The target is a BON domain-containing protein from Blastopirellula.

Target sequence: MNAISTELEIMAGEDRRASSDAILTTAARQLLDASGRAELSRLYCAACDGEVVLCGTVPTDTLKLSAVRLVSRLTSVRRVSDFIEVAH

Starting nanobody, numbered sequentially along the chain: QVQLQESGGGLVQPGGSLRLSCAASGGTFDDYTMSWVRQAPGEGREWVSSIRPERNTKFYADSVKGRFTIARDNVKNTLYLLMDSLKSDDTAVYYCAKPKSDSRYHSGYHWGQGTQVTVSS

Predicted complex (target, then binder):
Amino acid sequence: MNAISTELEIMAGEDRRASSDAILTTAARQLLDASGRAELSRLYCAACDGEVVLCGTVPTDTLKLSAVRLVSRLTSVRRVSDFIEVAH
Amino acid sequence: QVQLQESGGGLVQPGGSLRLSCAASGGTFDDYTMSWVRQAPGEGREWVSSIRPERNTKFYADSVKGRFTIARDNVKNTLYLLMDSLKSDDTAVYYCAKPKSDSRYHSGYHWGQGTQVTVSS
């Protein structure tokens, strides 16, 4: 394996990860929007390398747990970073 | 017990740069996704950036991508946020966050006390 071939393989791997991140972000966004809850539709979400970040404010712990559970259903999710605040 | 101490905030002009630091004691960063989260007065928390443990994969909120760089030094047990091209919208208290566990479904965090960044002309 030569150095040029290895560098191209690394760059291709980075491109595939970026595409997978965008697909996962879109899927998480769609799940939150389809929940029927405006509070979940307002949450920020972003994904990288199987980690999904959730951020924003909801009025109850139940809604916070619902957001995490919905996103966790996606098979490519490794971890959820839950920065959701509960503000009564 | 884990303690996190942020530093490096201050008052800067638009277009300026700052480097934030977060030093940990009572625990290590090695196996955890570490994050920066900011909060402006009267607003909710906004995720800024994270760095994952295995390959130190870095990711950023769209609002800061290309301007901010997250880094960690596992020997010094310190997390950094290098902020360039600062804008007034970046004005906030910046917190570092460490998960309380390495489980995949974590929502509990240790937080620092925060460091104020003010971008004003």

All structures and outcomes here are a structural model's predictions, and none has been measured.

The first candidate carried S107K, at a serine in the binder's CDR3 loop that rested against target D82. The short version: likely no change in binding. The lysine found no lasting partner, while binder T57 picked up a hydrogen bond to target D49. The starting design remained the running best.

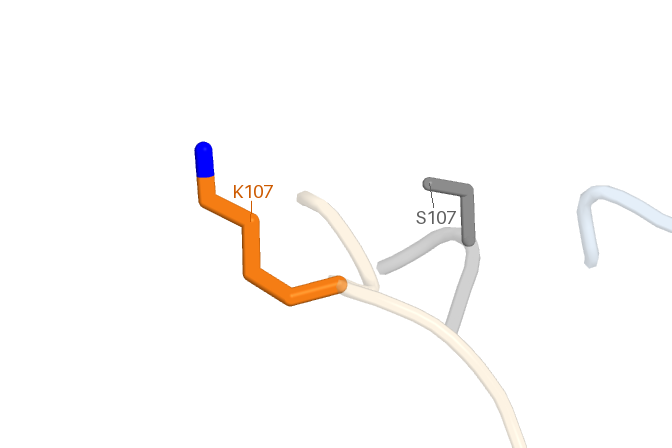
S107K, with the old binder laid onto the new pose, the old side chain gray and the new one orange; target residues, blue in close-ups, are too distant to appear. The close-ups each come from a single predicted structure, whose polar contacts are dashed; some don't hold up in repeat predictions, and the text doesn't count them.

Next came T33Y, S35V, R55K and F59M together. Binder T33 had hydrogen-bonded to target E51, S35 had touched target F83, F59 had covered target C48, E51 and V53, and R55 had no stable contact. The set rendered the binder less potent in the prediction. Y33 reached target S81 as well as E51, V35 stayed on F83, K55 stayed free, and M59 traded E51 for target A47. Losing the aromatic ring at 59 may have hurt, but no single mutation could be blamed.

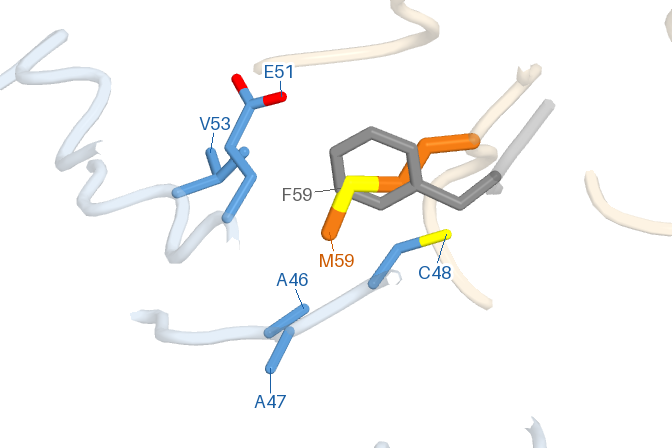
F59M beside target A46, A47, C48, E51 and V53.

A97W replaced an alanine at the base of CDR3 that only grazed target F83. Judged against the running best, it gave greatly diminished predicted binding, and the model could not place the binder with confidence. Binder S35, V37, W47, Y109 and W111 already surrounded F83, so there was probably no room for a tryptophan.

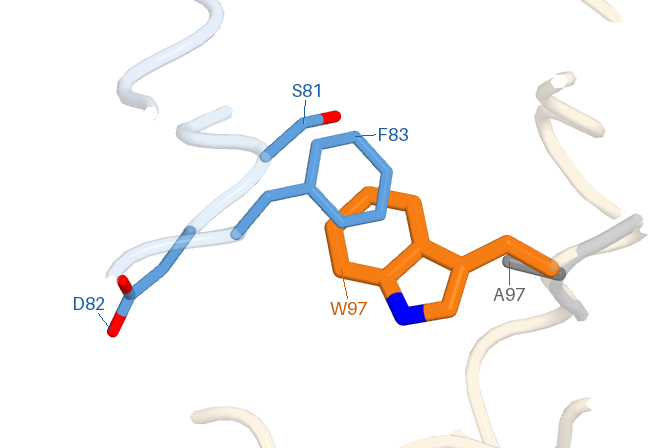
A97W laid onto the earlier design's pose, near target S81, D82 and F83.

H106T changed a CDR3 histidine that hydrogen-bonded to target R79. Engineered into the running best, it tightened modelled binding. The threonine kept the bond to R79, and its backbone paired with the backbone of target V80 and D82. Next door, binder Y105 left target S72 for V68 and V80 and hydrogen-bonded to D82. Threonine's branched side chain favors an extended backbone, which may have helped the loop lie along the target's strand. H106T was carried forward.

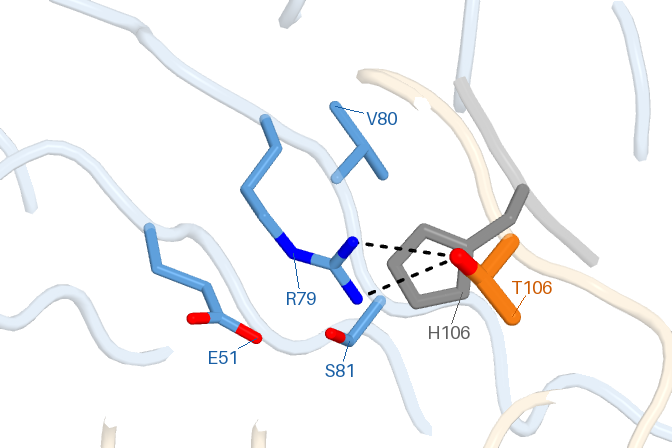
H106T with target E51, R79, V80 and S81.

Another candidate combined R52Y, F59M, A97E and S107Y. Binder R52 had formed salt bridges with target D49 and E51, and F59 had lain across target A46, A47, C48 and V53. A97 had brushed target F83, and S107 had touched target D82. With these mutations, the binder's predicted grip loosened sharply, and no reliable pose emerged. A charged glutamate in the nonpolar cluster around F83 was one plausible cause, though it was not tested alone.

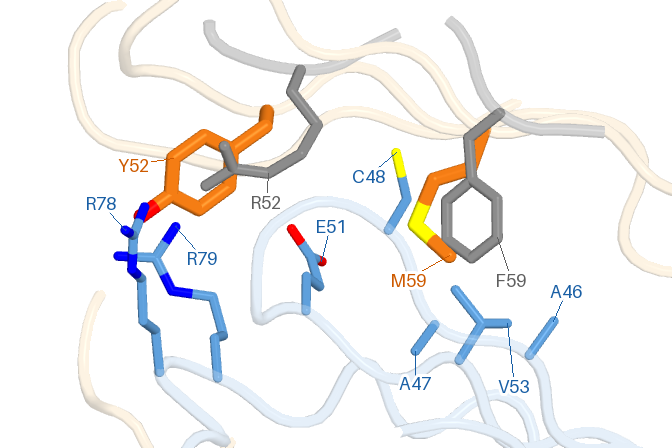
F59M and R52Y among target A46, A47, C48, E51, V53, R78 and R79.

R52L changed only that CDR2 arginine, which bridged to target D49 and E51 but also sat near the positive target R78. The short version for R52L: likely better binding. Leucine packed against E51, and its neighbors engaged: binder T33 hydrogen-bonded to target R79, P53 touched R79, and E54 touched R78. Binder S103 and T106 lost their bonds to R79. Relief from charge repulsion probably outweighed the lost salt bridges, and R52L joined H106T in the running best.

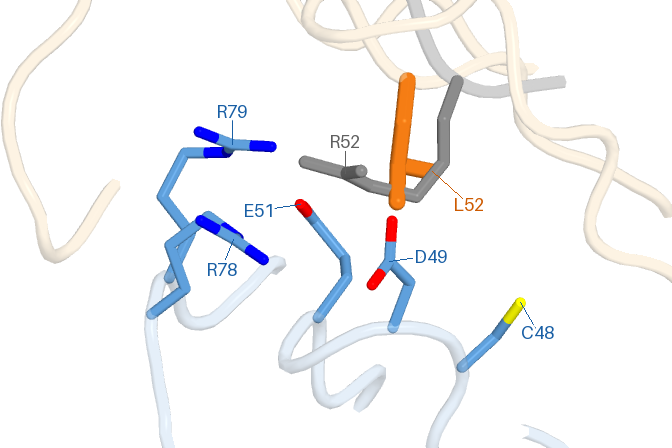
R52L with target C48, D49, E51, R78 and R79.

D30S altered a CDR1 aspartate with no regular contact on the target. It left the binder neither more nor less potent in the model. The serine found no partner either, as might be expected outside the interface, and it was not kept.

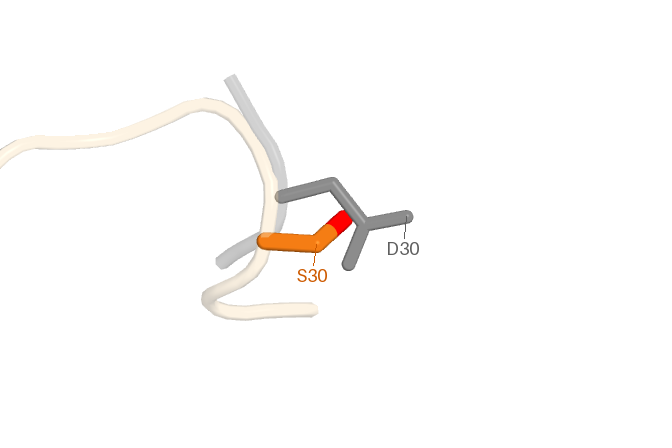
D30S, with no target residue near enough to draw.

S35I, A97M, Y105N and T106E were then tried as a group. Binder S35 had touched target F83, as had A97 faintly, while Y105 had leaned on target V68 and S72 and T106 had paired with the backbone of target V80 and D82. Compared with the running best, predicted binding was much diminished. The model found no convincing pose, so crowding around F83 and disruption of the CDR3 pairing both remained possible explanations.

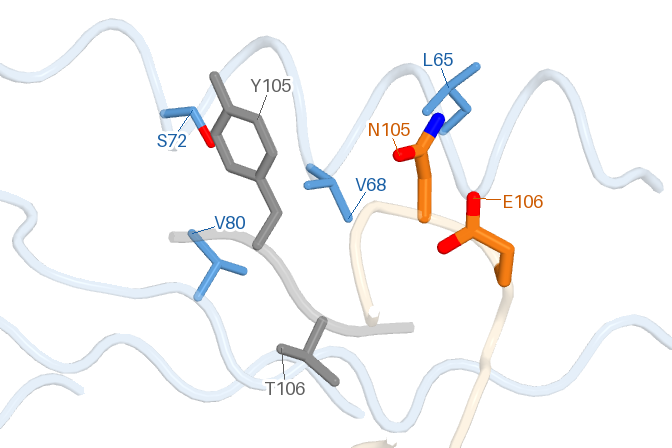
Y105N and T106E laid onto the earlier design's pose, near target L65, V68, S72 and V80.

The next candidate bundled P53D, Y105H, S107H and Y109R. Binder P53 had touched target R79, and Y105 had touched target V68 and S72. S107 and Y109 had each hydrogen-bonded to target D82, with Y109 also lying against F83. Built into the running best, the mutations loosened computed binding severely, and the pose shifted. D53 sat near the like-charged target E51, and both histidines made only glancing contact. R109 kept F83 and bridged to target E85, but lost the bond to D82 and approached the positive target K64. Repulsion and lost tyrosine contacts may both have contributed.

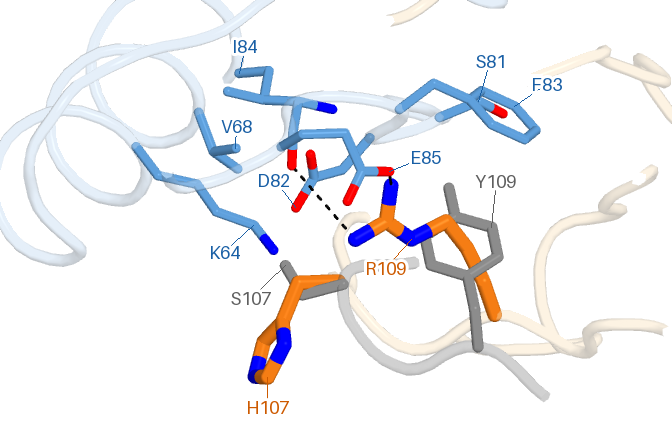
Y109R and S107H with target K64, V68, D82, F83 and E85.

S107N replaced the serine that touched and hydrogen-bonded to target D82. The binder's predicted grip stayed about as it was. Asparagine made no persistent contact, and binder T106 lost its backbone bonds to target V80 and D82. That this cost so little suggested those bonds were not the whole reason threonine had helped. The serine stayed.

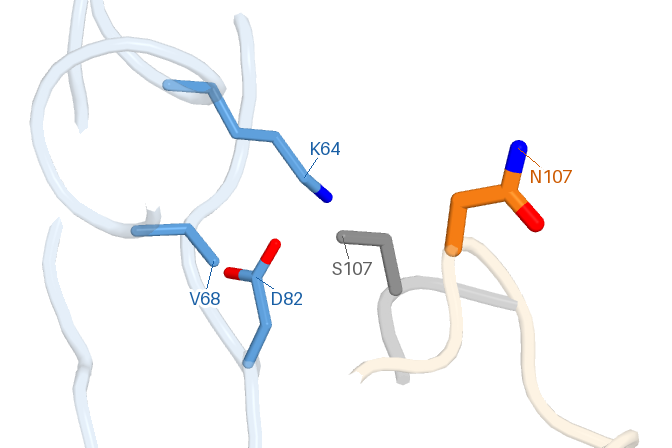
S107N near target K64, V68 and D82.

F29I, L52Q, S103G and G108K arrived together. Binder L52 had rested on target E51 and S103 had skimmed target R79, while F29 and G108 had no steady partners. The short version for this set: likely better binding. Q52 hydrogen-bonded to target E51 and the backbone of C48, whereas the other new residues added no contacts. Elsewhere, binder W47 gained target A46, D62 gained a backbone hydrogen bond to target Y44, and Y105 regained target V80, although some packing by binder P53, E54 and F59 was lost.

Glutamine can donate hydrogen bonds to an acidic patch without bringing a positive charge near target R78. That made it an attractive explanation, but its share could not be separated from the rest. All four mutations entered the running best.

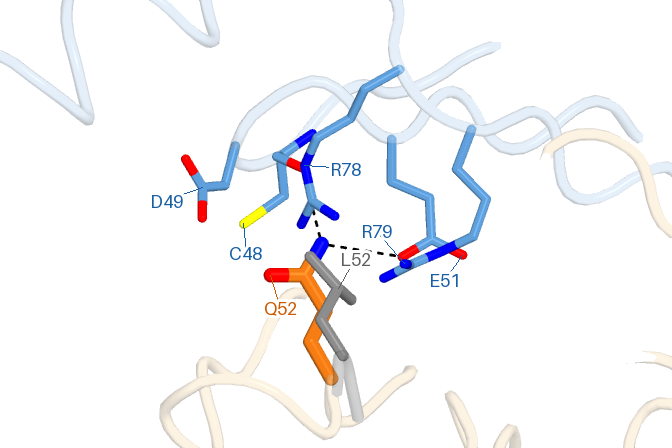
L52Q with target C48, D49, E51, R78 and R79.

Q52R put arginine back in place of the glutamine bonded to target C48 and E51. It rendered the binder less potent by prediction. The salt bridges to target D49 and E51 returned, along with the closeness to R78. Binder E54 lost its salt bridges to target R78 and R79, and T33 lost its bond to R79. As with leucine, the comparison suggested that a neutral residue better suited this boundary between acidic and basic patches.

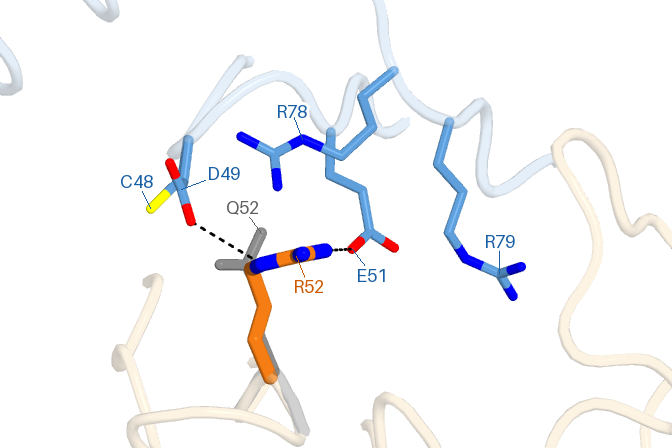
Q52R with target C48, D49, E51, R78 and R79.

S107D put an acid where serine touched target D82. Judged against the running best, it brought no real change in expected binding. The aspartate formed a salt bridge with target K64 but sat near the negative D82, so attraction and repulsion may have cancelled. Binder E54's salt bridges and T33's bond to target R79 also dropped out, while the backbones of binder S101 and G103 bonded to R79. The mutation was not adopted.

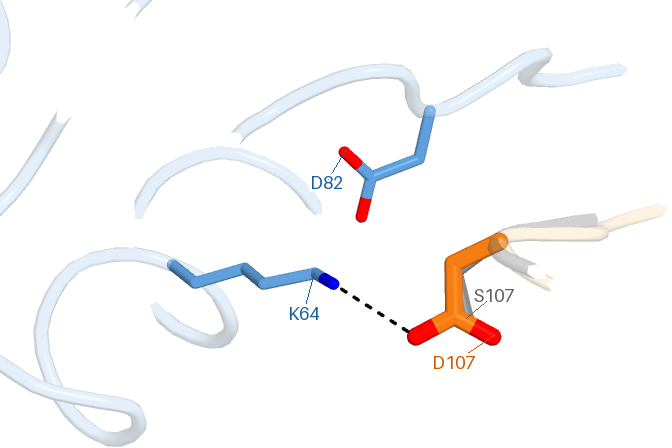
S107D with target K64 and D82.

E54S removed the CDR2 glutamate that bridged to target R78 and R79. Introduced into the running best, it loosened predicted binding dramatically. The short, neutral serine held no contact, and binder T33 lost its bond to R79. A negative charge facing these arginines therefore seemed valuable. The same bridges had vanished harmlessly with S107D, though, so the contacts alone did not explain the size of the drop.

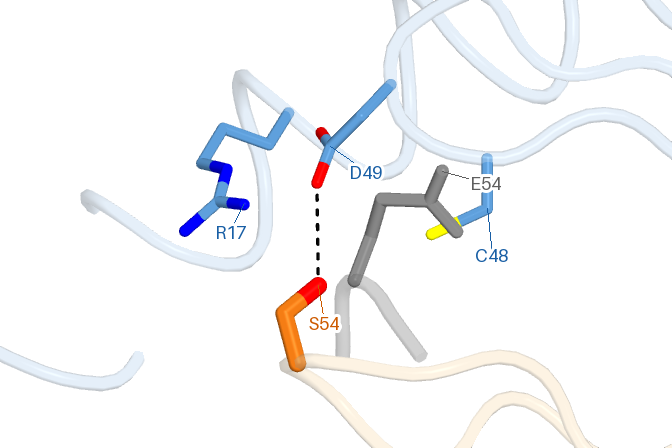
E54S, with the old binder laid onto the new pose, and target R17, C48 and D49.

P53E, G103L, Y105G and Y109H formed the next candidate. Binder P53 and G103 had only grazed target R79. Y105 had packed against target V68, V80 and D82, Y109 against F83, and both had hydrogen-bonded to D82. The altered binder's modelled grip was far looser. E53 bridged to R79 but sat near target E51, and binder E54 lost its bridges. L103 added little, G105 hardly reached the target, and H109 kept only F83. Stripping out the tyrosines was a likely contributor, although neither change was isolated.

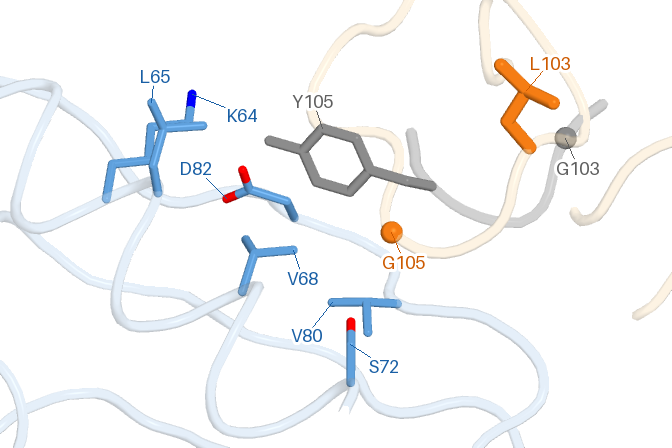
Y105G and G103L with target K64, L65, V68, S72, V80 and D82.

R55Y exchanged a CDR2 arginine that by now formed a salt bridge with target D49. The short version: likely no change in binding. Tyrosine found no stable partner, suggesting that this bridge was dispensable. Binder E54's bridges and T33's bond to target R79 again disappeared, perhaps offset by a backbone bond from binder G103 to R79. The running best kept R55.

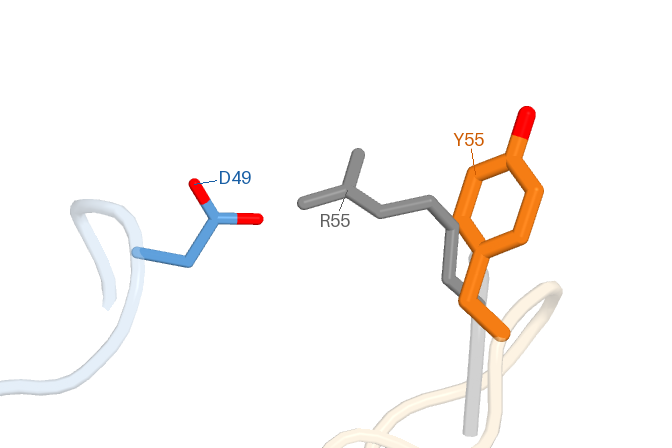
R55Y beside target D49.

T57Q lengthened a CDR2 residue at the fringe of target R17 and C48. The binder was predicted to be neither more nor less potent. Glutamine hydrogen-bonded to R17, but such a bond at the rim may do little more than replace one to water. T57 was retained.

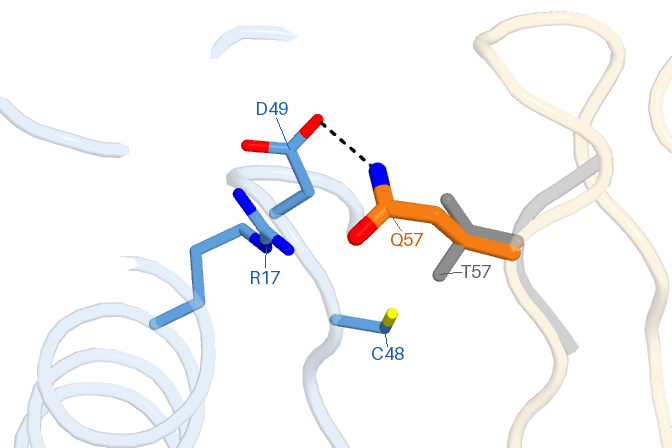
T57Q with target R17, C48 and D49.

T33R, P53D, E54W and S107Q were tried in combination. Binder T33 had hydrogen-bonded to target E51 and R79, P53 had brushed R79, E54 had bridged to R78 and R79, and S107 had touched target D82. Against the running best, predicted binding fell steeply, and the binder had no dependable pose. Adding an arginine and removing E54 beside the target's arginines plausibly spoiled the charge match, though added bulk could also have mattered.

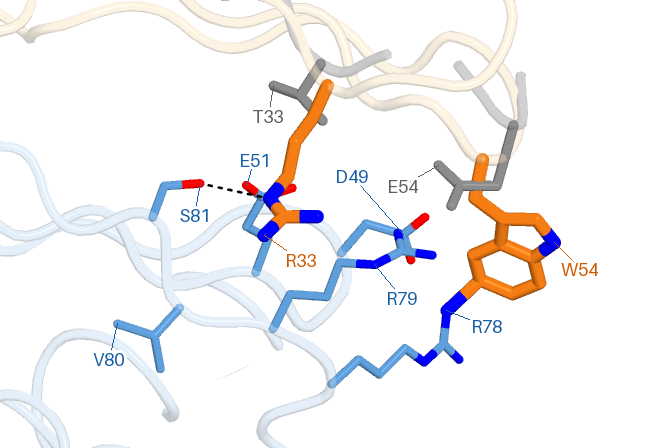
T33R and E54W with target D49, E51, R78, R79, V80 and S81.

The best design overall carried F29I, R52Q, S103G, H106T and G108K relative to the start. It was predicted to bind far better than the starting nanobody, with a confidently modelled interface.

Final sequence: QVQLQESGGGLVQPGGSLRLSCAASGGTIDDYTMSWVRQAPGEGREWVSSIQPERNTKFYADSVKGRFTIARDNVKNTLYLLMDSLKSDDTAVYYCAKPKSDGRYTSKYHWGQGTQVTVSS

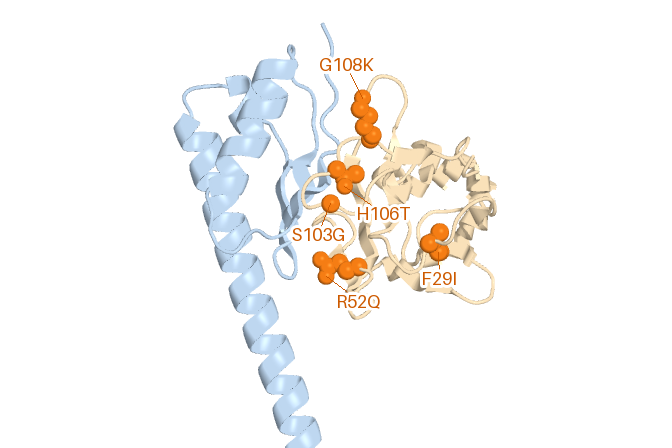
The final complex, with the target pale blue, the binder pale orange and the side chains that differ from the start as orange spheres.

For this target, the predictions favor a binder that encloses target F83 with S35, V37, W47, Y109 and W111, and covers the surface around target V53 with the aromatic W47 and F59. Binder position 97 is probably best left small. In CDR3, they favor threonine at 106, its backbone paired with target V80 and D82. The tyrosines at 105 and 109 supply both packing and hydrogen bonds, and look worth keeping, though they were only replaced in groups.

Where the target's acidic D49 and E51 meet its basic R78 and R79, the predictions favor a neutral residue at binder position 52, such as glutamine or leucine, and a glutamate at 54, with the small, polar T33 bonding alongside. Binder positions 30, 55, 57 and 107 tolerated the single mutations tried but gained nothing, even from a new salt bridge or hydrogen bond. The changes to avoid are bulk at 97, arginine at 52 and loss of the negative charge at 54.